# Interface mutations in a minibinder against a bacterial peroxiredoxin

The target was a bacterial thioredoxin-dependent peroxiredoxin.

Target sequence: MTAAVLALAALGEFAHAYPLKVGAVAPDFSAPAGDGTQFKLADYLGRKPVVLFFYPKDGTPGCTKEVCSVRDAFPEIRKFDAVVAGLSYDSVESHQRFAAKHSLPFPLLSDPDGAIAKLYGAYRRIFAKRITFVIGLDKKIAYVDLAVDPEVHGQELVKVLAGLSAEKSR

Starting binder: SETEKELAQDAKLKAEKEVIEQKLKPLLEKTDSGTADDATKKEAQKHFDELDAIDLKELAHRVRREARQ

The predicted pose of the binder on its target:
Amino acid sequence: MTAAVLALAALGEFAHAYPLKVGAVAPDFSAPAGDGTQFKLADYLGRKPVVLFFYPKDGTPGCTKEVCSVRDAFPEIRKFDAVVAGLSYDSVESHQRFAAKHSLPFPLLSDPDGAIAKLYGAYRRIFAKRITFVIGLDKKIAYVDLAVDPEVHGQELVKVLAGLSAEKSR
Amino acid sequence: SETEKELAQDAKLKAEKEVIEQKLKPLLEKTDSGTADDATKKEAQKHFDELDAIDLKELAHRVRREARQ
Repeated sequence: MTAAVLALAALGEFAHAYPLKVGAVAPDFSAPAGDGTQFKLADYLGRKPVVLFFYPKDGTPGCTKEVCSVRDAFPEIRKFDAVVAGLSYDSVESHQRFAAKHSLPFPLLSDPDGAIAKLYGAYRRIFAKRITFVIGLDKKIAYVDLAVDPEVHGQELVKVLAGLSAEKSR
Repeated sequence: SETEKELAQDAKLKAEKEVIEQKLKPLLEKTDSGTADDATKKEAQKHFDELDAIDLKELAHRVRREARQ
């Protein structure tokens, strides 16, 4: 009984311990956002590139640098007709305050039980891993950043989206 | 074997993450309640960085194991 319980917990952690790889089909989901909307990934799949950036916790220094970096690059990101959403386990109410404080032009999605983080392999028990995925027009993961540098993340995303746009135009 | 060494190290890394997560929980509770000062936020960020580093080590082990088949 005890061994079976430990084995199930270990298998559950392995199933969600590793991020999705480039080429994987992007899992669908819906989530409430801090701006009062319901984000539905299916509304964008196949139509626009989608940037999903998972981060640990609203209001911490690294997460603040990351969201502000993406905010500052957002005008350039929009040139690629890309959708951007941040994800953490924080509540809708926490996201509302965090987005307002930093004037974020993109939604922050609430994943309080980590279910979406599990789908993407960005799960930890207490908070999400800092991992960014870019979903291409073929509805597959086109890019994964496993070692996000919060200070420059926005400019890195601009480069990624530019590279994807060039491949599509060839 | 290298696979056995990596799996043993991954088990140690998992235990280290659990210790770090236990230290982090009360700091996050202060952040949630609005009572976290700058020192508390800085300590929490240090722990986030430690967890990220450990996750990258585990991933590197997995990549090497998969390359060895």

All structures and binding effects described here were computed, not measured.

## Contacts with target Ile126, Thr60 and Tyr18

The binder mutation K25F left predicted binding unchanged, and the starting sequence remained the working design. Lys25, in the binder's first helix, had rested against target Ile126, whereas phenylalanine found no steady partner. That contact apparently mattered little.

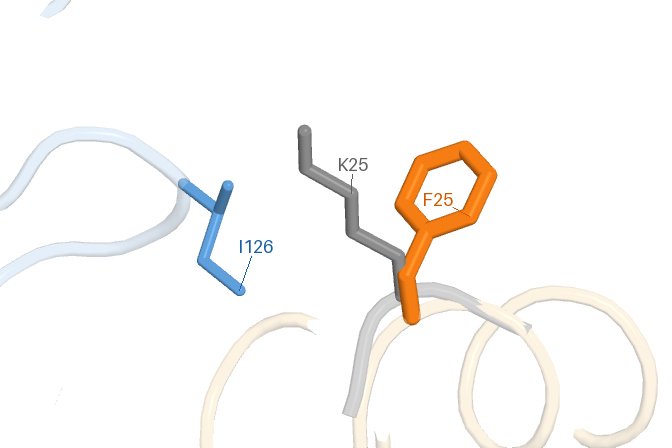
K25F beside target Ile126, with the old side chain in gray, the new one in orange and the target in blue. In every panel, a dashed line is a polar contact in that particular model; the description keeps to bonds found in a majority of the models.

Q45D, in the second helix, greatly improved predicted binding and entered the working design. Like glutamine, aspartate lay against target Pro61 and hydrogen-bonded to the Gly62 backbone, but it added a hydrogen bond to target Thr60. These residues lie at the start of a target helix, where exposed backbone amides probably favor a negative charge. Elsewhere, binder Asp55 gained a salt bridge to target Lys129, while binder Glu66 lost one to target Lys21.

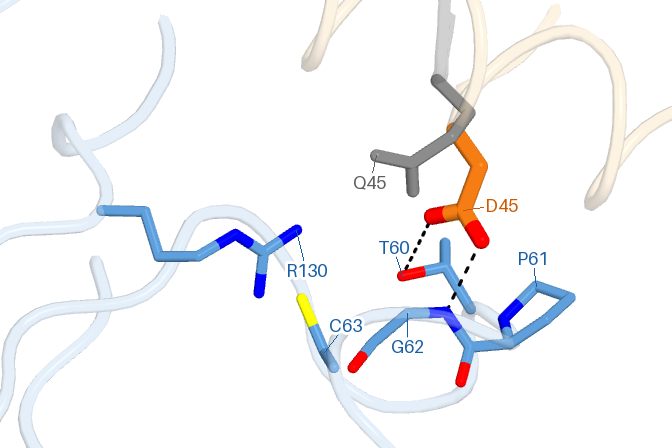
Q45D with target Thr60, Pro61, Gly62, Cys63 and Arg130.

With R62P, predicted binding was reduced, and the mutant was set aside. Binder Arg62 had packed against target Tyr18. Proline lost this contact and the binder shifted, although its Glu66 regained the bridge to target Lys21. Proline lacks a backbone amide hydrogen and may also have distorted the second helix.

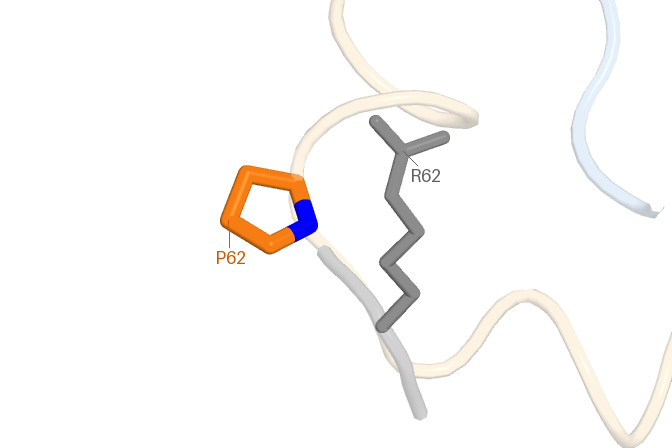
R62P, with the old binder superimposed on the new pose.

## The second helix along the target loops

F48I produced no appreciable change in predicted binding and was not kept. Binder Phe48 sat among target Pro56, Lys57, Thr60 and Phe127. The smaller isoleucine reached only Pro56 and Phe127, suggesting that these nonpolar partners supplied most of the useful packing.

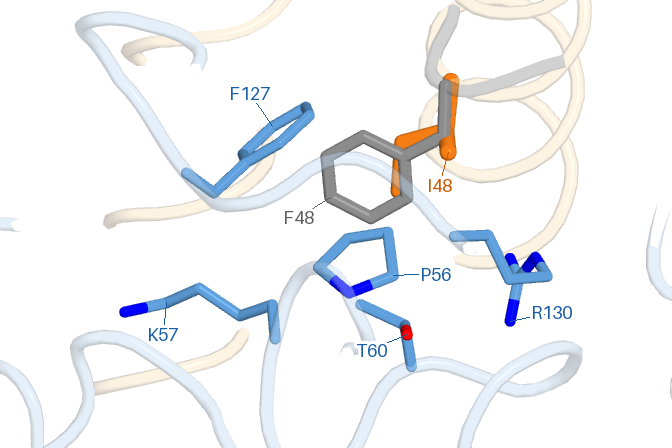
F48I among target Pro56, Lys57, Thr60 and Phe127.

Together, E58I and R62H improved predicted binding, and both were carried forward. Binder Glu58 had no steady partner, whereas isoleucine grazed target Tyr18, and histidine preserved arginine's packing against that ring. Binder Leu59 gained contact with target Pro19, and the bridge from binder Glu66 to target Lys21 returned as that from binder Asp55 to target Lys129 disappeared. A less charged surface may have suited the tyrosine, but neither mutation can be credited alone.

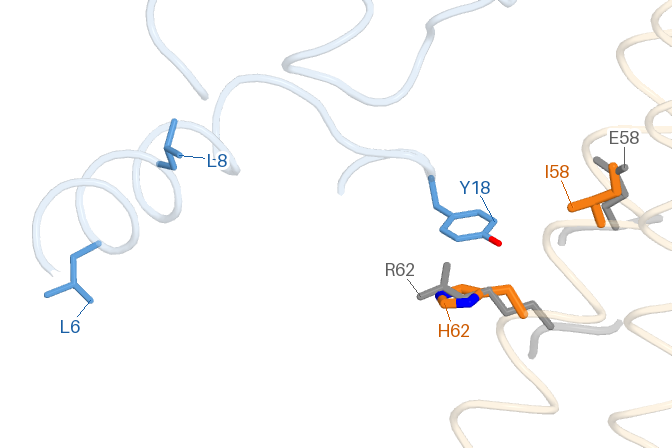
E58I and R62H with target Leu6, Leu8 and Tyr18.

For the pair F48M and L51E, predicted binding was unchanged, and neither was retained. Methionine kept phenylalanine's contacts except for target Lys57. Glutamate still lay against target Arg124 but lost leucine's contact with target Phe127 and the backbone hydrogen bond to Arg124. Binder Asp45 also lost its bond to target Thr60. New packing between binder Leu59 and target Leu146 may have offset these losses.

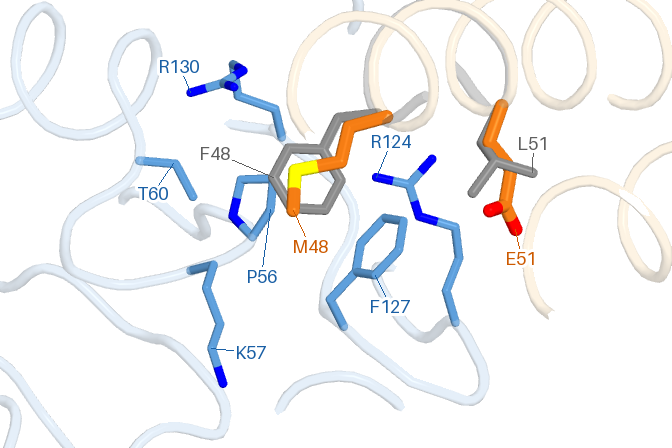
F48M and L51E with target Pro56, Lys57, Thr60, Arg124 and Phe127.

D55E reduced predicted binding, so aspartate stayed. Binder Asp55 had formed a salt bridge with target Arg124 while touching Lys129. The longer glutamate paired with Lys129 instead, and binder Leu51 lost its backbone hydrogen bond to Arg124. Because the charge was conserved, its placement near the arginine probably mattered.

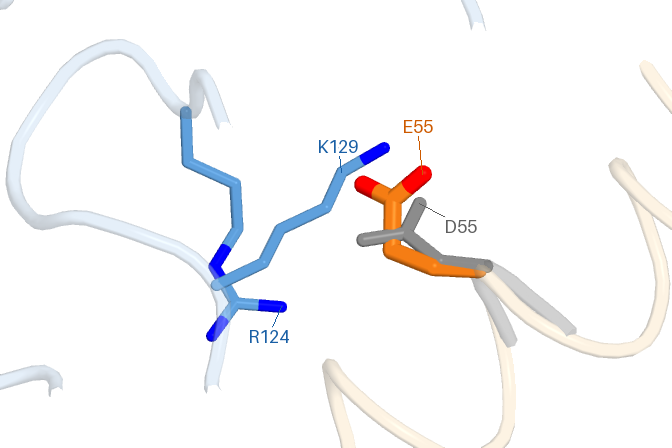
D55E with target Arg124 and Lys129.

The F48Y mutant showed reduced predicted binding and was dropped. Tyrosine touched target Pro56, Lys57, Thr60 and Phe127 just as phenylalanine had, so the contacts did not explain the result. One possibility is that its hydroxyl was partly buried without a partner.

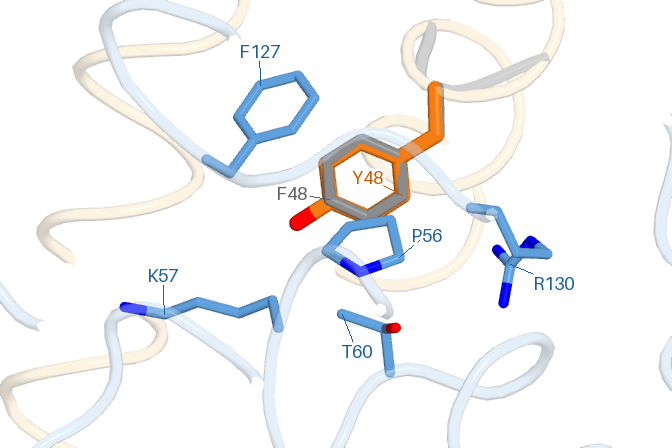
F48Y among target Pro56, Lys57, Thr60 and Phe127.

After L59Y, predicted binding was essentially unchanged, and the working design kept leucine. Tyrosine retained leucine's packing with target Tyr18 and Pro19 and extended to Leu146, while binder Asp45 lost its hydrogen bond to target Thr60. The wider reach brought no net predicted benefit.

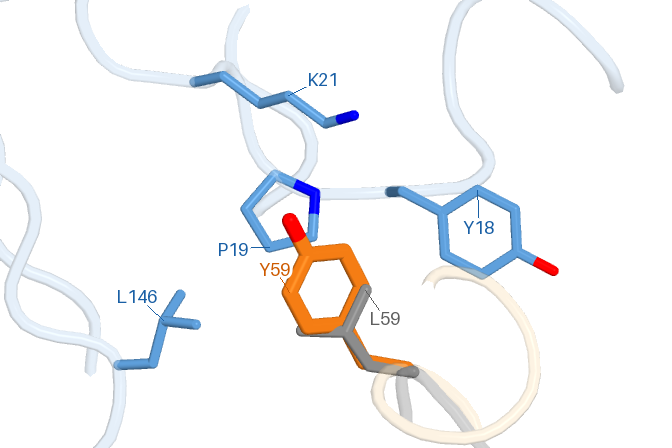
L59Y with target Tyr18, Pro19, Lys21 and Leu146.

## Around target Phe127, Pro61 and Arg124

L24A improved predicted binding and joined the working design. Leu24, in the binder's first helix, had packed against target Phe127, which alanine only brushed. Less contact does not itself explain a gain, although the small side chain may have eased crowding around the ring or favored the helix.

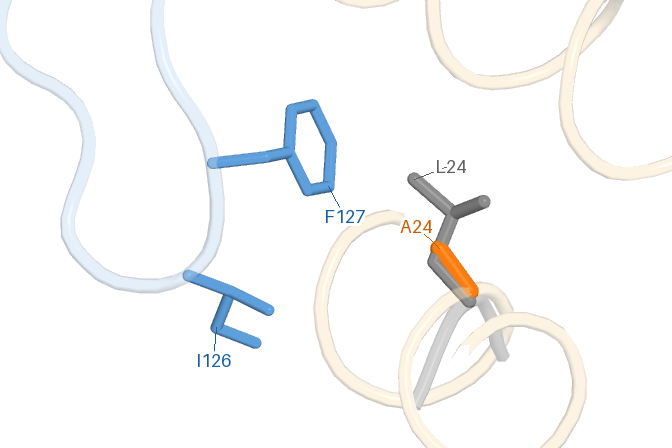
L24A beside target Ile126 and Phe127.

Combining A24V with D45M greatly reduced predicted binding, and both were discarded. Valine restored fuller packing against target Phe127. Methionine still touched target Pro61 but lost aspartate's hydrogen bonds to Thr60 and Gly62. Binder Thr31 also parted from target Lys57. Given the effect of Q45D, the missing carboxylate was the likelier cause, though the mutations were not separated.

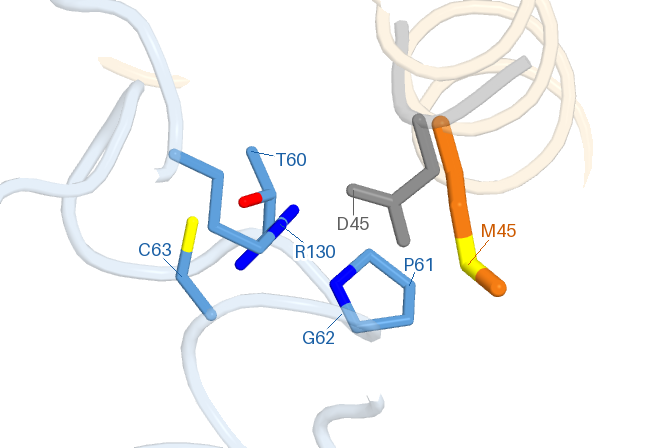
D45M with target Thr60, Pro61, Gly62, Cys63 and Arg130.

With D52Y, predicted binding was sharply reduced, and aspartate was retained. Binder Asp52 had formed a salt bridge with target Arg124. Tyrosine instead lay against target Leu146 and Ala147 and hydrogen-bonded to the Leu146 backbone. These additions apparently could not replace the charge pair, consistent with D55E.

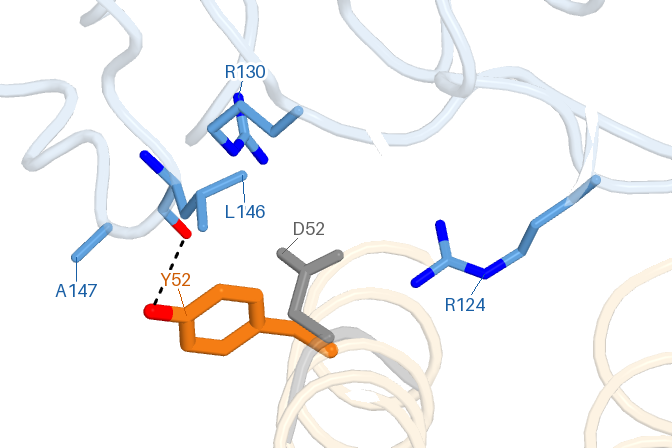
D52Y with target Arg124, Arg130, Leu146 and Ala147.

A44R caused a large reduction in predicted binding and was not adopted. Binder Ala44 lightly touched target Thr60, and arginine made only glancing contact with Thr60 and Pro61. Nearby, binder Thr31 lost its contact with target Lys57, as did binder Lys41 with target Pro61. A bulky cation next to binder Asp45 may have disturbed the fit of this patch.

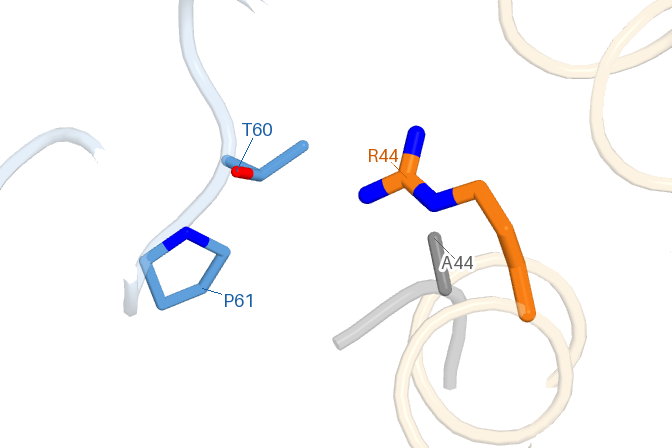
A44R beside target Thr60 and Pro61.

## Near target Tyr18 and the Lys57–Gly62 segment

The mutant carrying E50Q and H62P had reduced predicted binding and was set aside. Neither side chain at binder position 50 engaged the target steadily. Proline lost histidine's packing with target Tyr18, and binder Glu66 lost its bridge to target Lys21, although binder Arg64 now reached Tyr18. The resemblance to R62P pointed to proline as the probable cause.

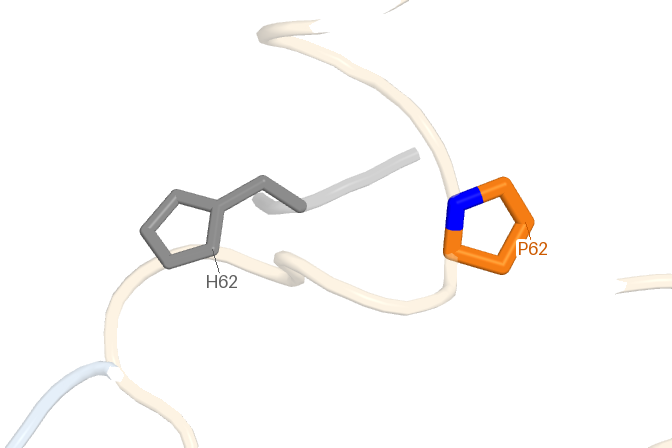
H62P, with the old binder superimposed on the new pose.

When T31Q and D45H were combined, predicted binding was greatly reduced, and neither was kept. Glutamine preserved threonine's contact with target Lys57 and added a hydrogen bond to the Asp58 backbone. Histidine merely skimmed target Pro61, Gly62 and Arg130, without aspartate's bonds to Thr60 and Gly62. This again implicated binder position 45, although a cost from glutamine could not be excluded.

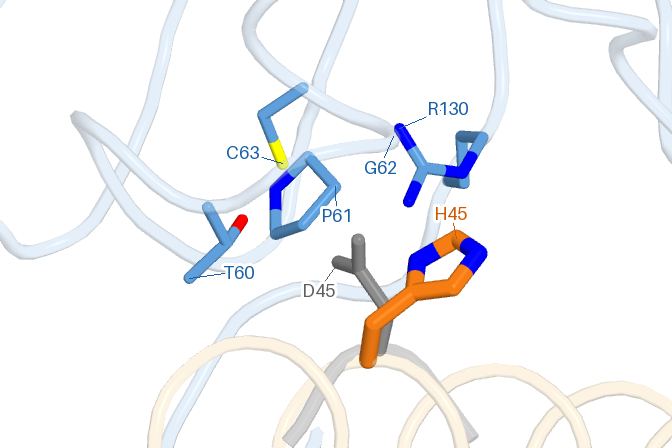
D45H with target Thr60, Pro61, Gly62, Cys63 and Arg130.

## Along the first helix

K25L left predicted binding unchanged and was not carried forward. Leucine lay against target Ile126 as lysine had, and binder Glu21 gained contact with the same residue. As with K25F, a more hydrophobic side chain offered no evident advantage.

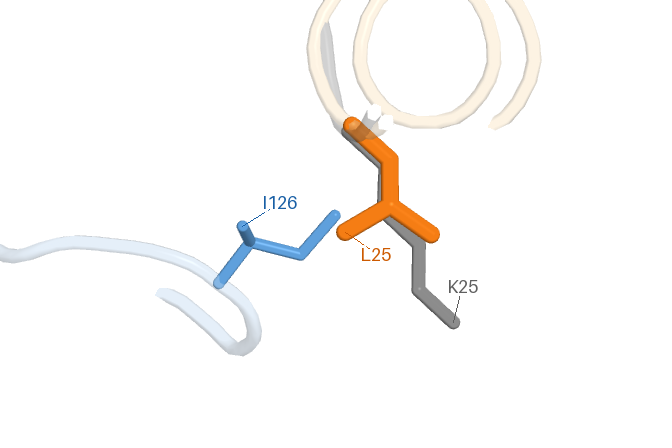
K25L beside target Ile126.

With E18S, predicted binding was also unchanged, and glutamate stayed. Binder Glu18 had only grazed target Arg125, and serine made no lasting contact, suggesting a peripheral position.

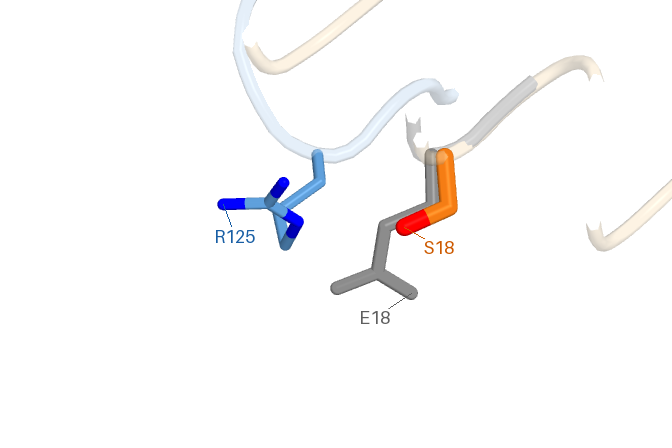
E18S near target Arg125.

T31R strongly reduced predicted binding and was discarded. Binder Thr31 had rested against target Lys57, whereas arginine lay against target Thr60. Binder Asp45 lost its hydrogen bonds to target Thr60 and Gly62, and binder Lys41 lost contact with target Pro61. The long, positive side chain probably disrupted the aspartate's site from the neighboring helix.

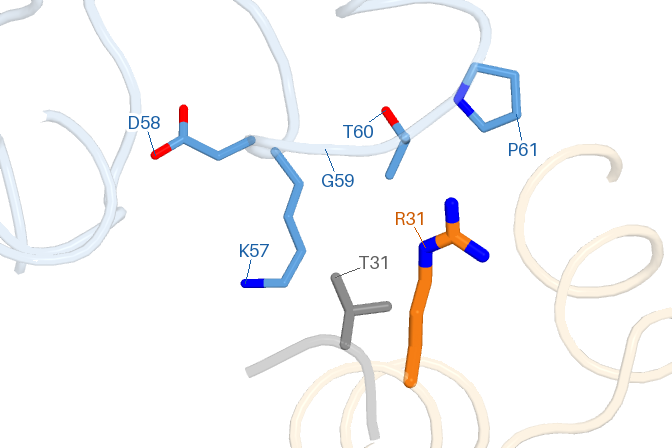
T31R with the target segment from Lys57 to Pro61.

Q9E made no appreciable difference to predicted binding and was not retained. Neither glutamine nor glutamate at this binder position had a steady target partner, which probably explains why the added charge was tolerated.

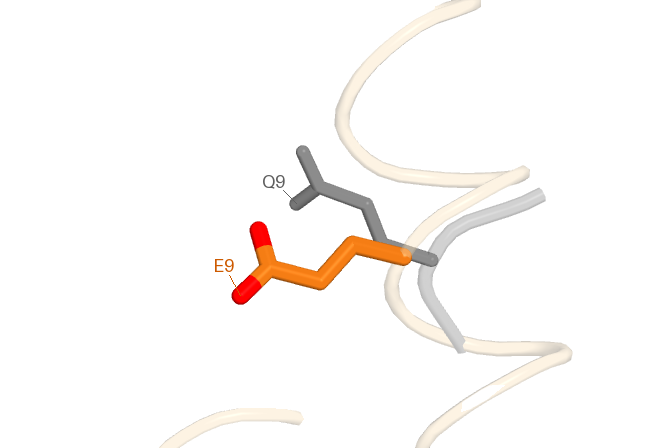
Q9E, with no target residue close enough to be drawn.

## What the target wants from a binder

The best design carried L24A, Q45D, E58I and R62H. Its interface was modelled with confidence, and its predicted binding was greatly improved over the start.

Final binder: SETEKELAQDAKLKAEKEVIEQKAKPLLEKTDSGTADDATKKEADKHFDELDAIDLKILAHHVRREARQ

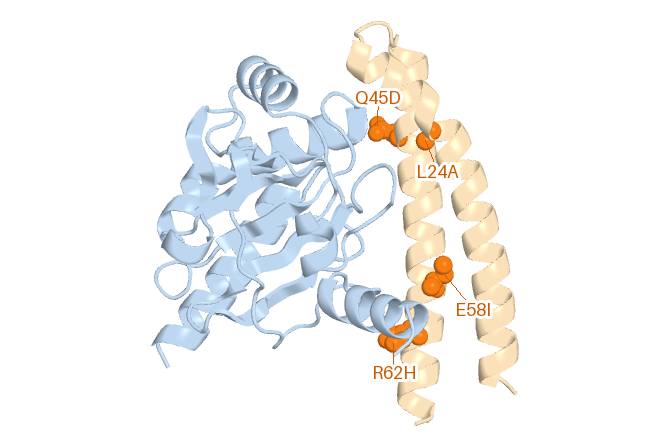
The final complex, with the target in pale blue, the binder in pale orange and the side chains that differ from the start as orange spheres.

The predictions favor precisely placed negative charges on the binder's second helix: Asp45 hydrogen-bonded to target Thr60 and Gly62, and Asp52 and Asp55 paired with target Arg124. Between these sites, they favor a nonpolar residue at binder position 48 against target Pro56 and Phe127, with phenylalanine and isoleucine about equal. Alanine is preferred to leucine at binder position 24, and the binder pair Ile58 and His62 is favored beside target Tyr18. Binder positions 9, 18, 25 and 59 tolerated the substitutions tried.

The predictions disfavor arginine at binder positions 31 and 44, tyrosine at 48 and 52, glutamate at 55, proline at 62 and, probably, methionine or histidine at 45. Overall, they favor preserving the aspartate interactions over adding contacts with larger side chains.